Mutational analysis of a minibinder against ribosome maturation factor RimM

The target was ribosome maturation factor RimM from Anaerococcus.

Target sequence: MRITVAEVITTHGIKGNVKVKSFSDYEKRFDKGSKVYIGDELLTIEDSFDQKGLKVIKFVEYNDINDSLKLVGKDITIEEEDLGELKEDEFYIYKLIGLDTYSNGQKVGKVKDVISGVYPNDVYVIETTDNKEILLPALKTVIKNVDIANNKIEVDNLRDYE

Starting binder sequence: QLNEFQREQRKSRGRATKPGGDIEDLKKHFGDSFDKKVERLRKRLAKKGLDIDDPAAYTAESFDSAEEALVYFFYRRLKKQ

In silico complex, binder last:
Amino acid sequence: MRITVAEVITTHGIKGNVKVKSFSDYEKRFDKGSKVYIGDELLTIEDSFDQKGLKVIKFVEYNDINDSLKLVGKDITIEEEDLGELKEDEFYIYKLIGLDTYSNGQKVGKVKDVISGVYPNDVYVIETTDNKEILLPALKTVIKNVDIANNKIEVDNLRDYE
Amino acid sequence: QLNEFQREQRKSRGRATKPGGDIEDLKKHFGDSFDKKVERLRKRLAKKGLDIDDPAAYTAESFDSAEEALVYFFYRRLKKQ
Repeated sequence: MRITVAEVITTHGIKGNVKVKSFSDYEKRFDKGSKVYIGDELLTIEDSFDQKGLKVIKFVEYNDINDSLKLVGKDITIEEEDLGELKEDEFYIYKLIGLDTYSNGQKVGKVKDVISGVYPNDVYVIETTDNKEILLPALKTVIKNVDIANNKIEVDNLRDYE
Repeated sequence: QLNEFQREQRKSRGRATKPGGDIEDLKKHFGDSFDKKVERLRKRLAKKGLDIDDPAAYTAESFDSAEEALVYFFYRRLKKQ
């Protein structure tokens, strides 16, 4: 399964570099020698560096702006097994999608989505057993336990948050 | 826009998330501007034919930004208390 780790925003210079928006918290993701996909094309990172919240990436296979322009707007992906490990209290969003959602020991729904990039909190989208959607901020008092191994997430009861 | 936000959100599924803070942090974030943010949200939902007090507004597609979703959550929680 391929996971999106960046998006190509624009070209950088005339020698085939691109500027990308990273969706990855793994520090070595774009190191020299790393392999990534754009579409079905497997590319090798020759060099990368940070510039004002974006990454500038040079691919071995792309040496001219006329070719690298064709990458603009495309996703950079990797195979799932190459994602890397997170800290104990961190979770990849794609692993949260589809988890059975429990409140007070009862299944109330499943995780349909997680809206990221939201200050101050990310937002979980829970599809309830009666096919409604509930939006929960990712607060410690709201998202109580995440157990990916057992396909389970425990949340607070909205009516009893006090 | 929420549609642009939804497209970017799907691209972010390889991103990590971490539960953090509590309801008091959300309350401090909104501060004294909360009532104005609620009224702005009410008007925006009404343009989509949605009532802020109707549970049918509980979809990610109802909101133009994640901040609107947080305003909605806090508003609904206060009404239940």

All structures and binding outcomes described here were computed rather than measured.

The first mutant combined A16F and P19Q, and was predicted to bind much like the starting design, which remained the reference. In the binder's long loop, Phe16 extended alanine's contact with target Leu86 to Glu90 and Tyr92, while Gln19 added hydrogen bonds to the backbone of target Asp89 and Ile143. Binder Gly20 and Gly21 each lost a backbone hydrogen bond, which may have offset these gains.

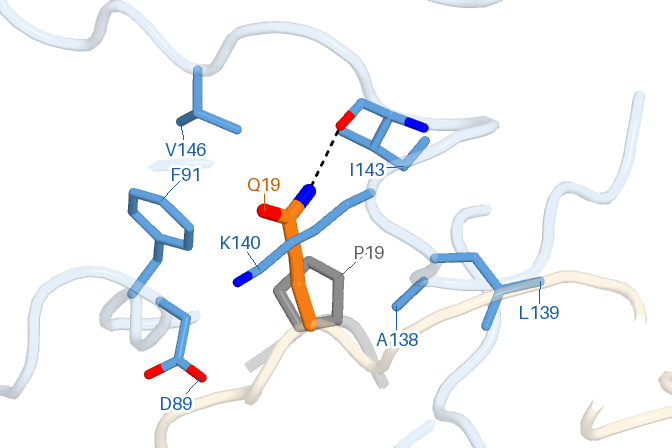
P19Q near target Asp89, Phe91 and Ile143, with the old side chain in gray, the new one in orange and target residues in blue. Each close-up shows one of several predicted models, with close polar atoms joined by dashes; the text follows the consensus of the predictions, so the two can differ.

According to the model, R13K probably did not alter affinity. Arg13, in the same loop, had lain against target Tyr94 and Ile97 and formed a salt bridge with Asp113. Lysine kept the charge but only grazed the target, while a salt bridge appeared between binder Arg77 and target Asp156.

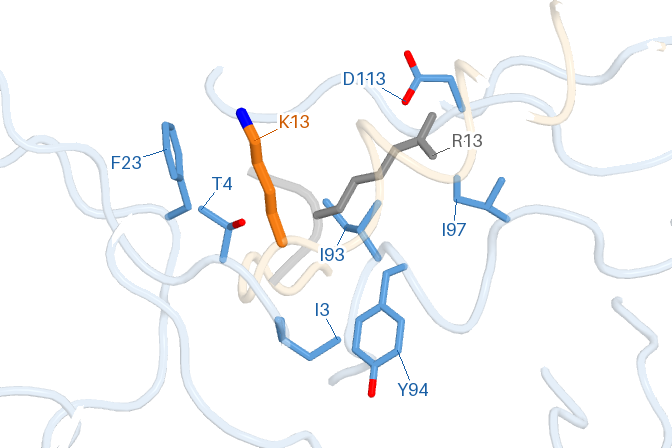
R13K with target Tyr94, Ile97 and Asp113.

After G14H and T17S, the computed affinity was about the same. Binder His14 settled against target Ile3. Ser17 retained the hydroxyl group that bonded to target Asp122 and, lacking threonine's methyl group, exchanged contact with Ile93 for a hydrogen bond to Tyr124.

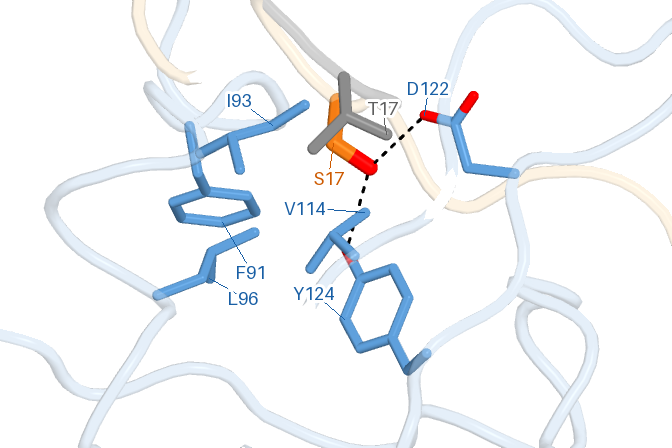
T17S with target Ile93, Asp122 and Tyr124.

The pair R15I and E67L amounted to a neutral change in predicted binding. Isoleucine could not reproduce the salt bridge from binder Arg15 to target Asp25, but found possible compensation against target Leu86, Glu90 and Tyr92. Position 67, in the binder's fourth helix, stayed at the margin of the interface.

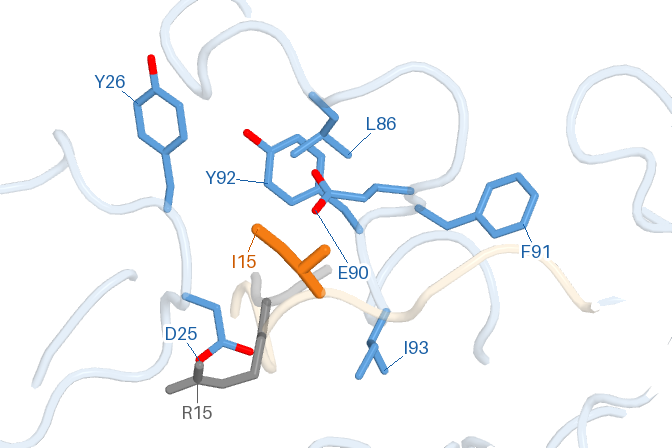
R15I with target Asp25, Leu86 and Tyr92.

With K18H and G21F, the binder was predicted to bind more loosely, and the mutant was discarded. Binder Lys18 had formed a salt bridge with target Asp89, and Gly21 a backbone hydrogen bond with target Lys140. A bulky ring in place of glycine may have disturbed the loop, but the mutant could not be placed reliably on the target, and neither mutation was tested alone.

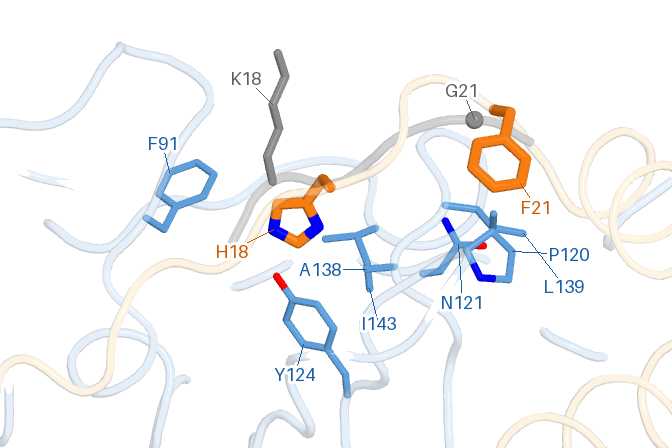
K18H and G21F laid onto the reference pose, near target Phe91, Asn121 and Ala138.

The model suggested that R13N left affinity essentially unchanged. The binder shifted, and its shorter, neutral Asn13 gave up target Tyr94, Ile97 and Asp113 to form a hydrogen bond with Ser24 and touch Leu83. The loop apparently had a comparable alternative arrangement.

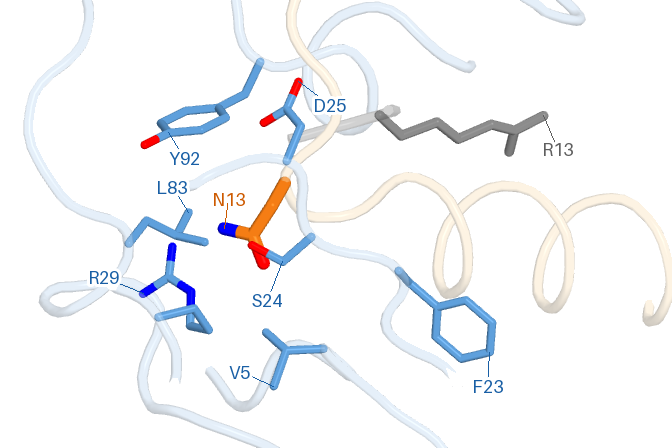
R13N near target Ser24 and Leu83, with the old binder laid onto the new pose.

Following T17G, the expected affinity matched that of the reference. Binder Gly17 lost threonine's contacts with target Phe91 and Ile93, although it reached Asp122 through its backbone. A new salt bridge from binder Arg7 to target Asp75 may have helped to compensate.

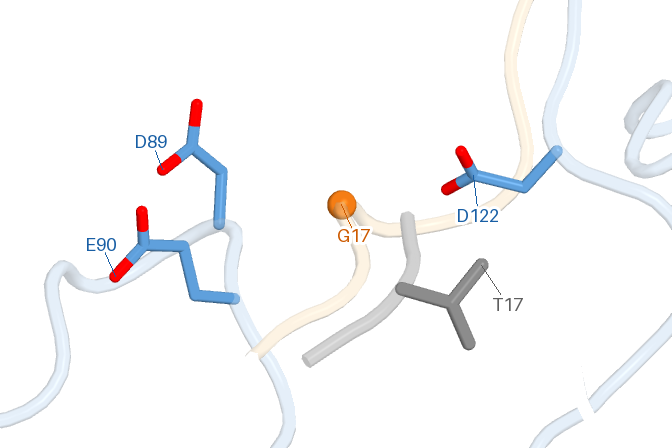
T17G near target Asp89, Glu90 and Asp122, with the old binder laid onto the new pose.

G20W could be regarded as neutral for modelled binding. The large indole of binder Trp20 contacted target Phe91, Ala138, Lys140, Ile143 and Val146, a mostly hydrophobic surface. This came at the expense of glycine's backbone hydrogen bonds to target Asn121 and Ala138.

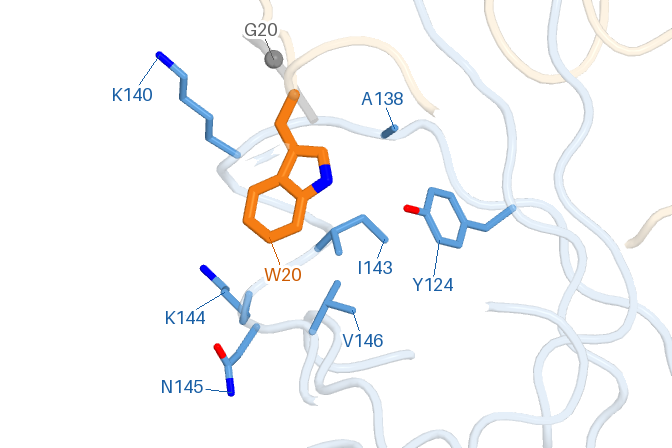
G20W with target Ala138, Ile143 and Val146.

After R77A, the binder was expected to bind as before. Arg77, in its fourth helix, had rested on target Tyr161, whereas the short alanine made no lasting contact. That interaction seemed to contribute little to the starting design, which was still the reference.

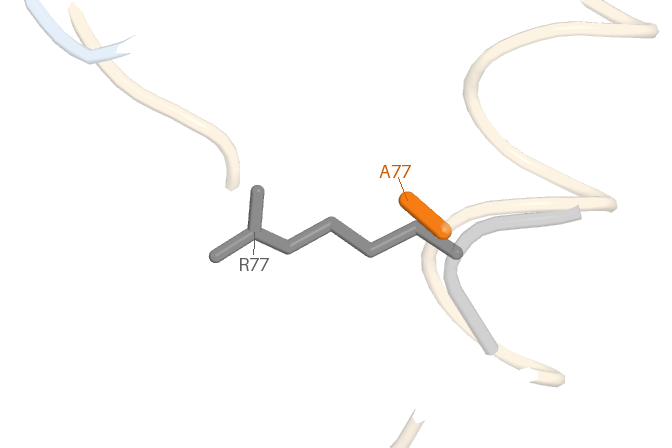
R77A with the old binder laid onto the new pose and no target residue close enough to be drawn.

In the model, G20D probably raised affinity, and this mutant became the reference. Binder Asp20 kept the backbone hydrogen bond to target Ala138, lost the one to Asn121 and formed no salt bridge, so its own contacts did not explain the gain. The benefit may have come from rearrangement elsewhere, as binder Arg10 and Ser12 now paired with the backbone of target Thr4.

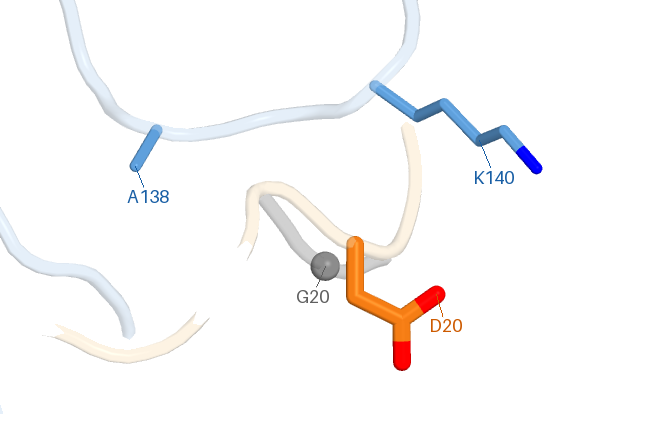
G20D near target Ala138 and Lys140, with the old binder laid onto the new pose.

Once F73A was added, the predicted affinity was higher, and the mutation was carried forward with G20D. In the binder's fourth helix, Phe73 had contacted target Pro137, Val142 and Tyr161, whereas Ala73 sat against Leu135, Leu136 and Pro137. The smaller side chain may have let the helix seat more closely, consistent with a gained contact between binder Leu70 and target Val118. The backbone bond from binder position 20 to target Asn121 also returned.

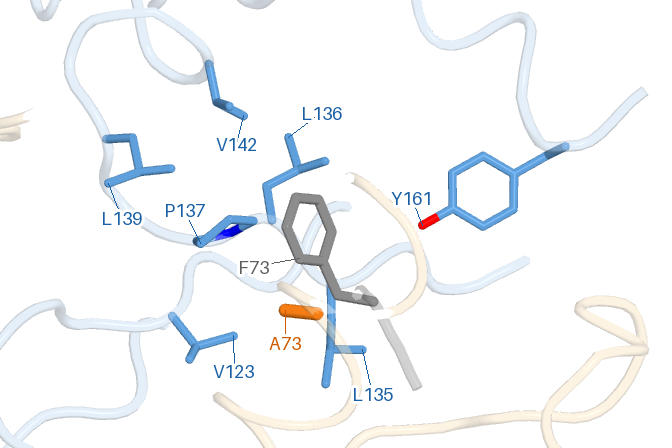
F73A with target Leu135, Leu136, Pro137 and Tyr161.

Together, R15K and A66P counted as a neutral step for computed binding. Binder Arg15 by now formed salt bridges with target Asp25 and Glu90, and lysine preserved the latter along with the contacts to Leu86 and Tyr92. In the fourth helix, Pro66 stayed against target Val118 and added Ile115. Neither mutation was retained.

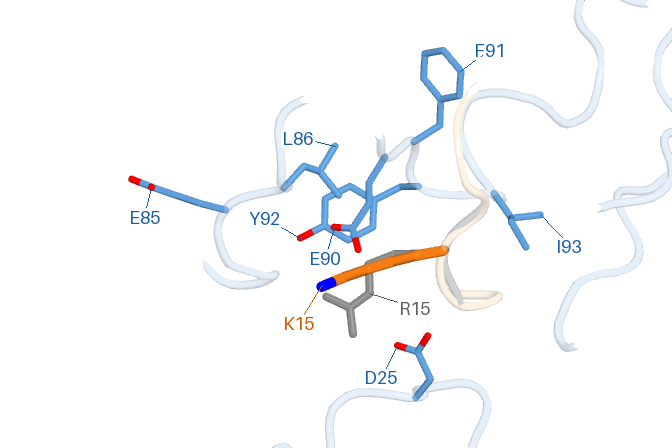
R15K with target Asp25, Leu86, Glu90 and Tyr92.

Carrying Q9M and K18I, the binder was predicted to bind about as well as the reference, which was kept. Met9, in the first helix, only brushed target Tyr94, as glutamine had. Binder Ile18 lost lysine's hydrogen bond to the backbone of target Glu88 and reached a largely nonpolar patch including Tyr124, Ala138 and Ile143. Binder Pro19 lost its hold on Ala138 and Ile143, suggesting that one residue had merely displaced another.

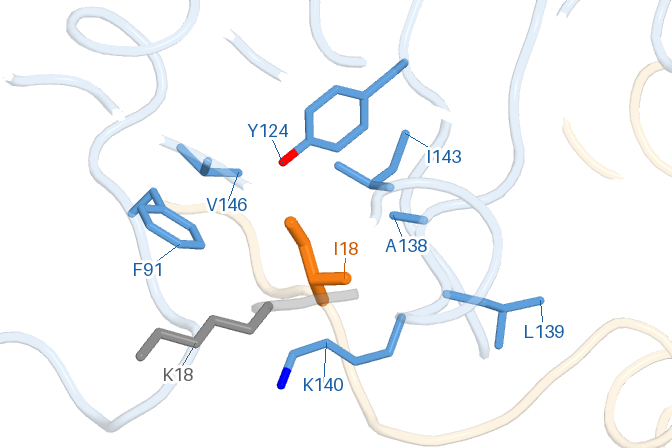
K18I with target Phe91, Tyr124, Ala138 and Ile143.

By the model's estimate, D20Y with A69S probably increased affinity, and both entered the reference. Binder Tyr20 preserved the backbone bonds to target Asn121 and Ala138 and added contact with Pro120, a favorable partner for an aromatic ring. Ser69, in the fourth helix, rested against target Ile115, which alanine had scarcely reached. The first helix also rearranged, giving up contacts with target Thr4 as binder Phe5 and Gln9 returned to target Ile115 and binder Glu8 to target Lys21. The gain could not be assigned to either mutation alone.

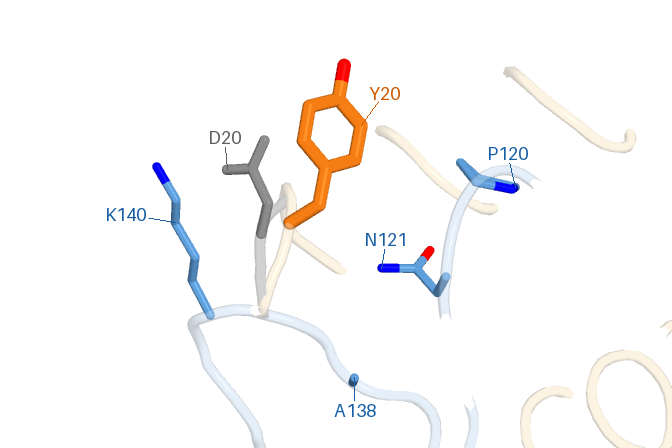
D20Y near target Pro120, Asn121 and Ala138, with the old binder laid onto the new pose.

After R15K and T17S, the modelled affinity was lower, and the pair was rejected. Binder Arg15 had bonded to the backbone of target Ser22, Phe23 and Ile93 and paired with Asp25, but lysine moved to Leu86, Glu90 and Tyr92. Binder Ser17 lost target Phe91 and Ile93, holding only Asp122 through its backbone, and the first helix lost contacts with target Ile115 and Lys21. Each mutation had been tolerated in another pairing, so the penalty may have reflected their combination or the changed reference.

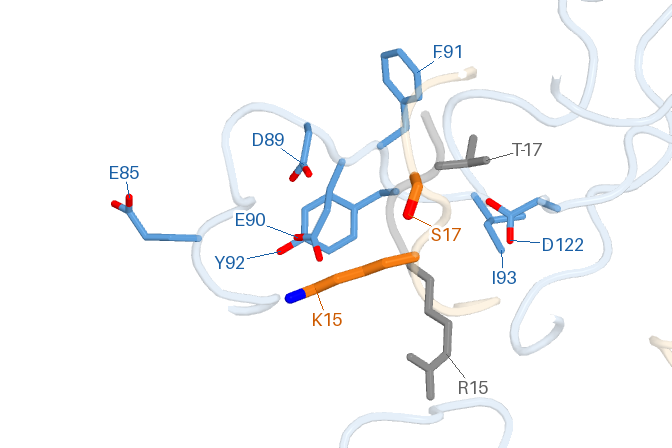
R15K and T17S near target Glu90, Tyr92 and Asp122, with the old binder laid onto the new pose.

R13G represented a downgrade in predicted binding and was not kept. Glycine lost the contacts of binder Arg13 with target Ile93, Tyr94, Ile97 and Asp113, and salt bridges from the first helix to target Lys21 and Asp75 also disappeared. Lysine and asparagine had left the same site without penalty in the starting design, so glycine's flexibility, or a greater reliance on Arg13 in this reference, may have been responsible.

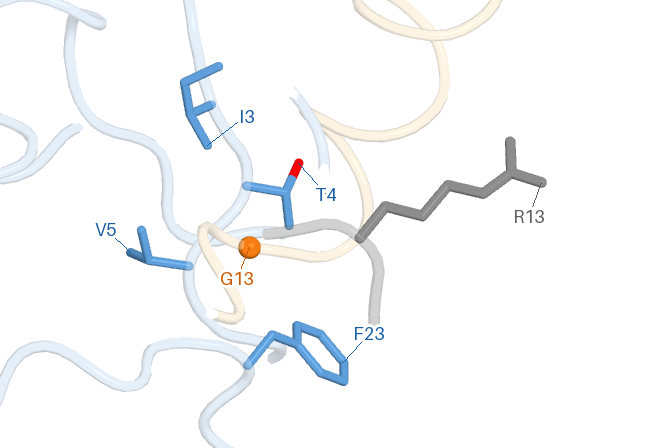
R13G near target Ile3, Thr4 and Phe23, with the old binder laid onto the new pose.

The best design overall carried G20Y, A69S and F73A relative to the start. It was predicted to bind far better than the starting design, with a confidently modelled interface.

Final binder sequence: QLNEFQREQRKSRGRATKPYGDIEDLKKHFGDSFDKKVERLRKRLAKKGLDIDDPAAYTAESFDSAEESLVYAFYRRLKKQ

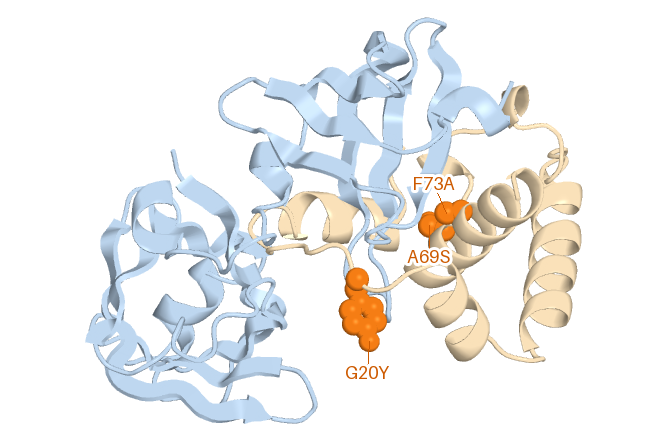
The final complex, with the target in pale blue, the binder in pale orange and the side chains that differ from the start as orange spheres.

The predictions favored a binder whose loop followed the target through backbone hydrogen bonds, with Arg13 and Arg15 meeting target Asp113 and Asp25, and the hydroxyl of binder Thr17 meeting target Asp122. At binder position 20, the favored designs had aspartate or tyrosine and kept the backbone bond to target Ala138, with tyrosine also reaching Pro120. In the fourth helix, they favored alanine over phenylalanine at position 73, against target Leu135 to Pro137, accompanied by a small Ser69 and a hydrophobic Leu70. The first helix contributed a nonpolar Phe5 against target Ile115 and complementary charges at Glu8 and Lys11, although these positions were never varied. In the final design, the changes to avoid were glycine at position 13 and R15K combined with T17S, while K18H with G21F was disfavored in the starting design. Larger hydrophobic contacts in the loop brought no predicted benefit when they came at the cost of existing interactions.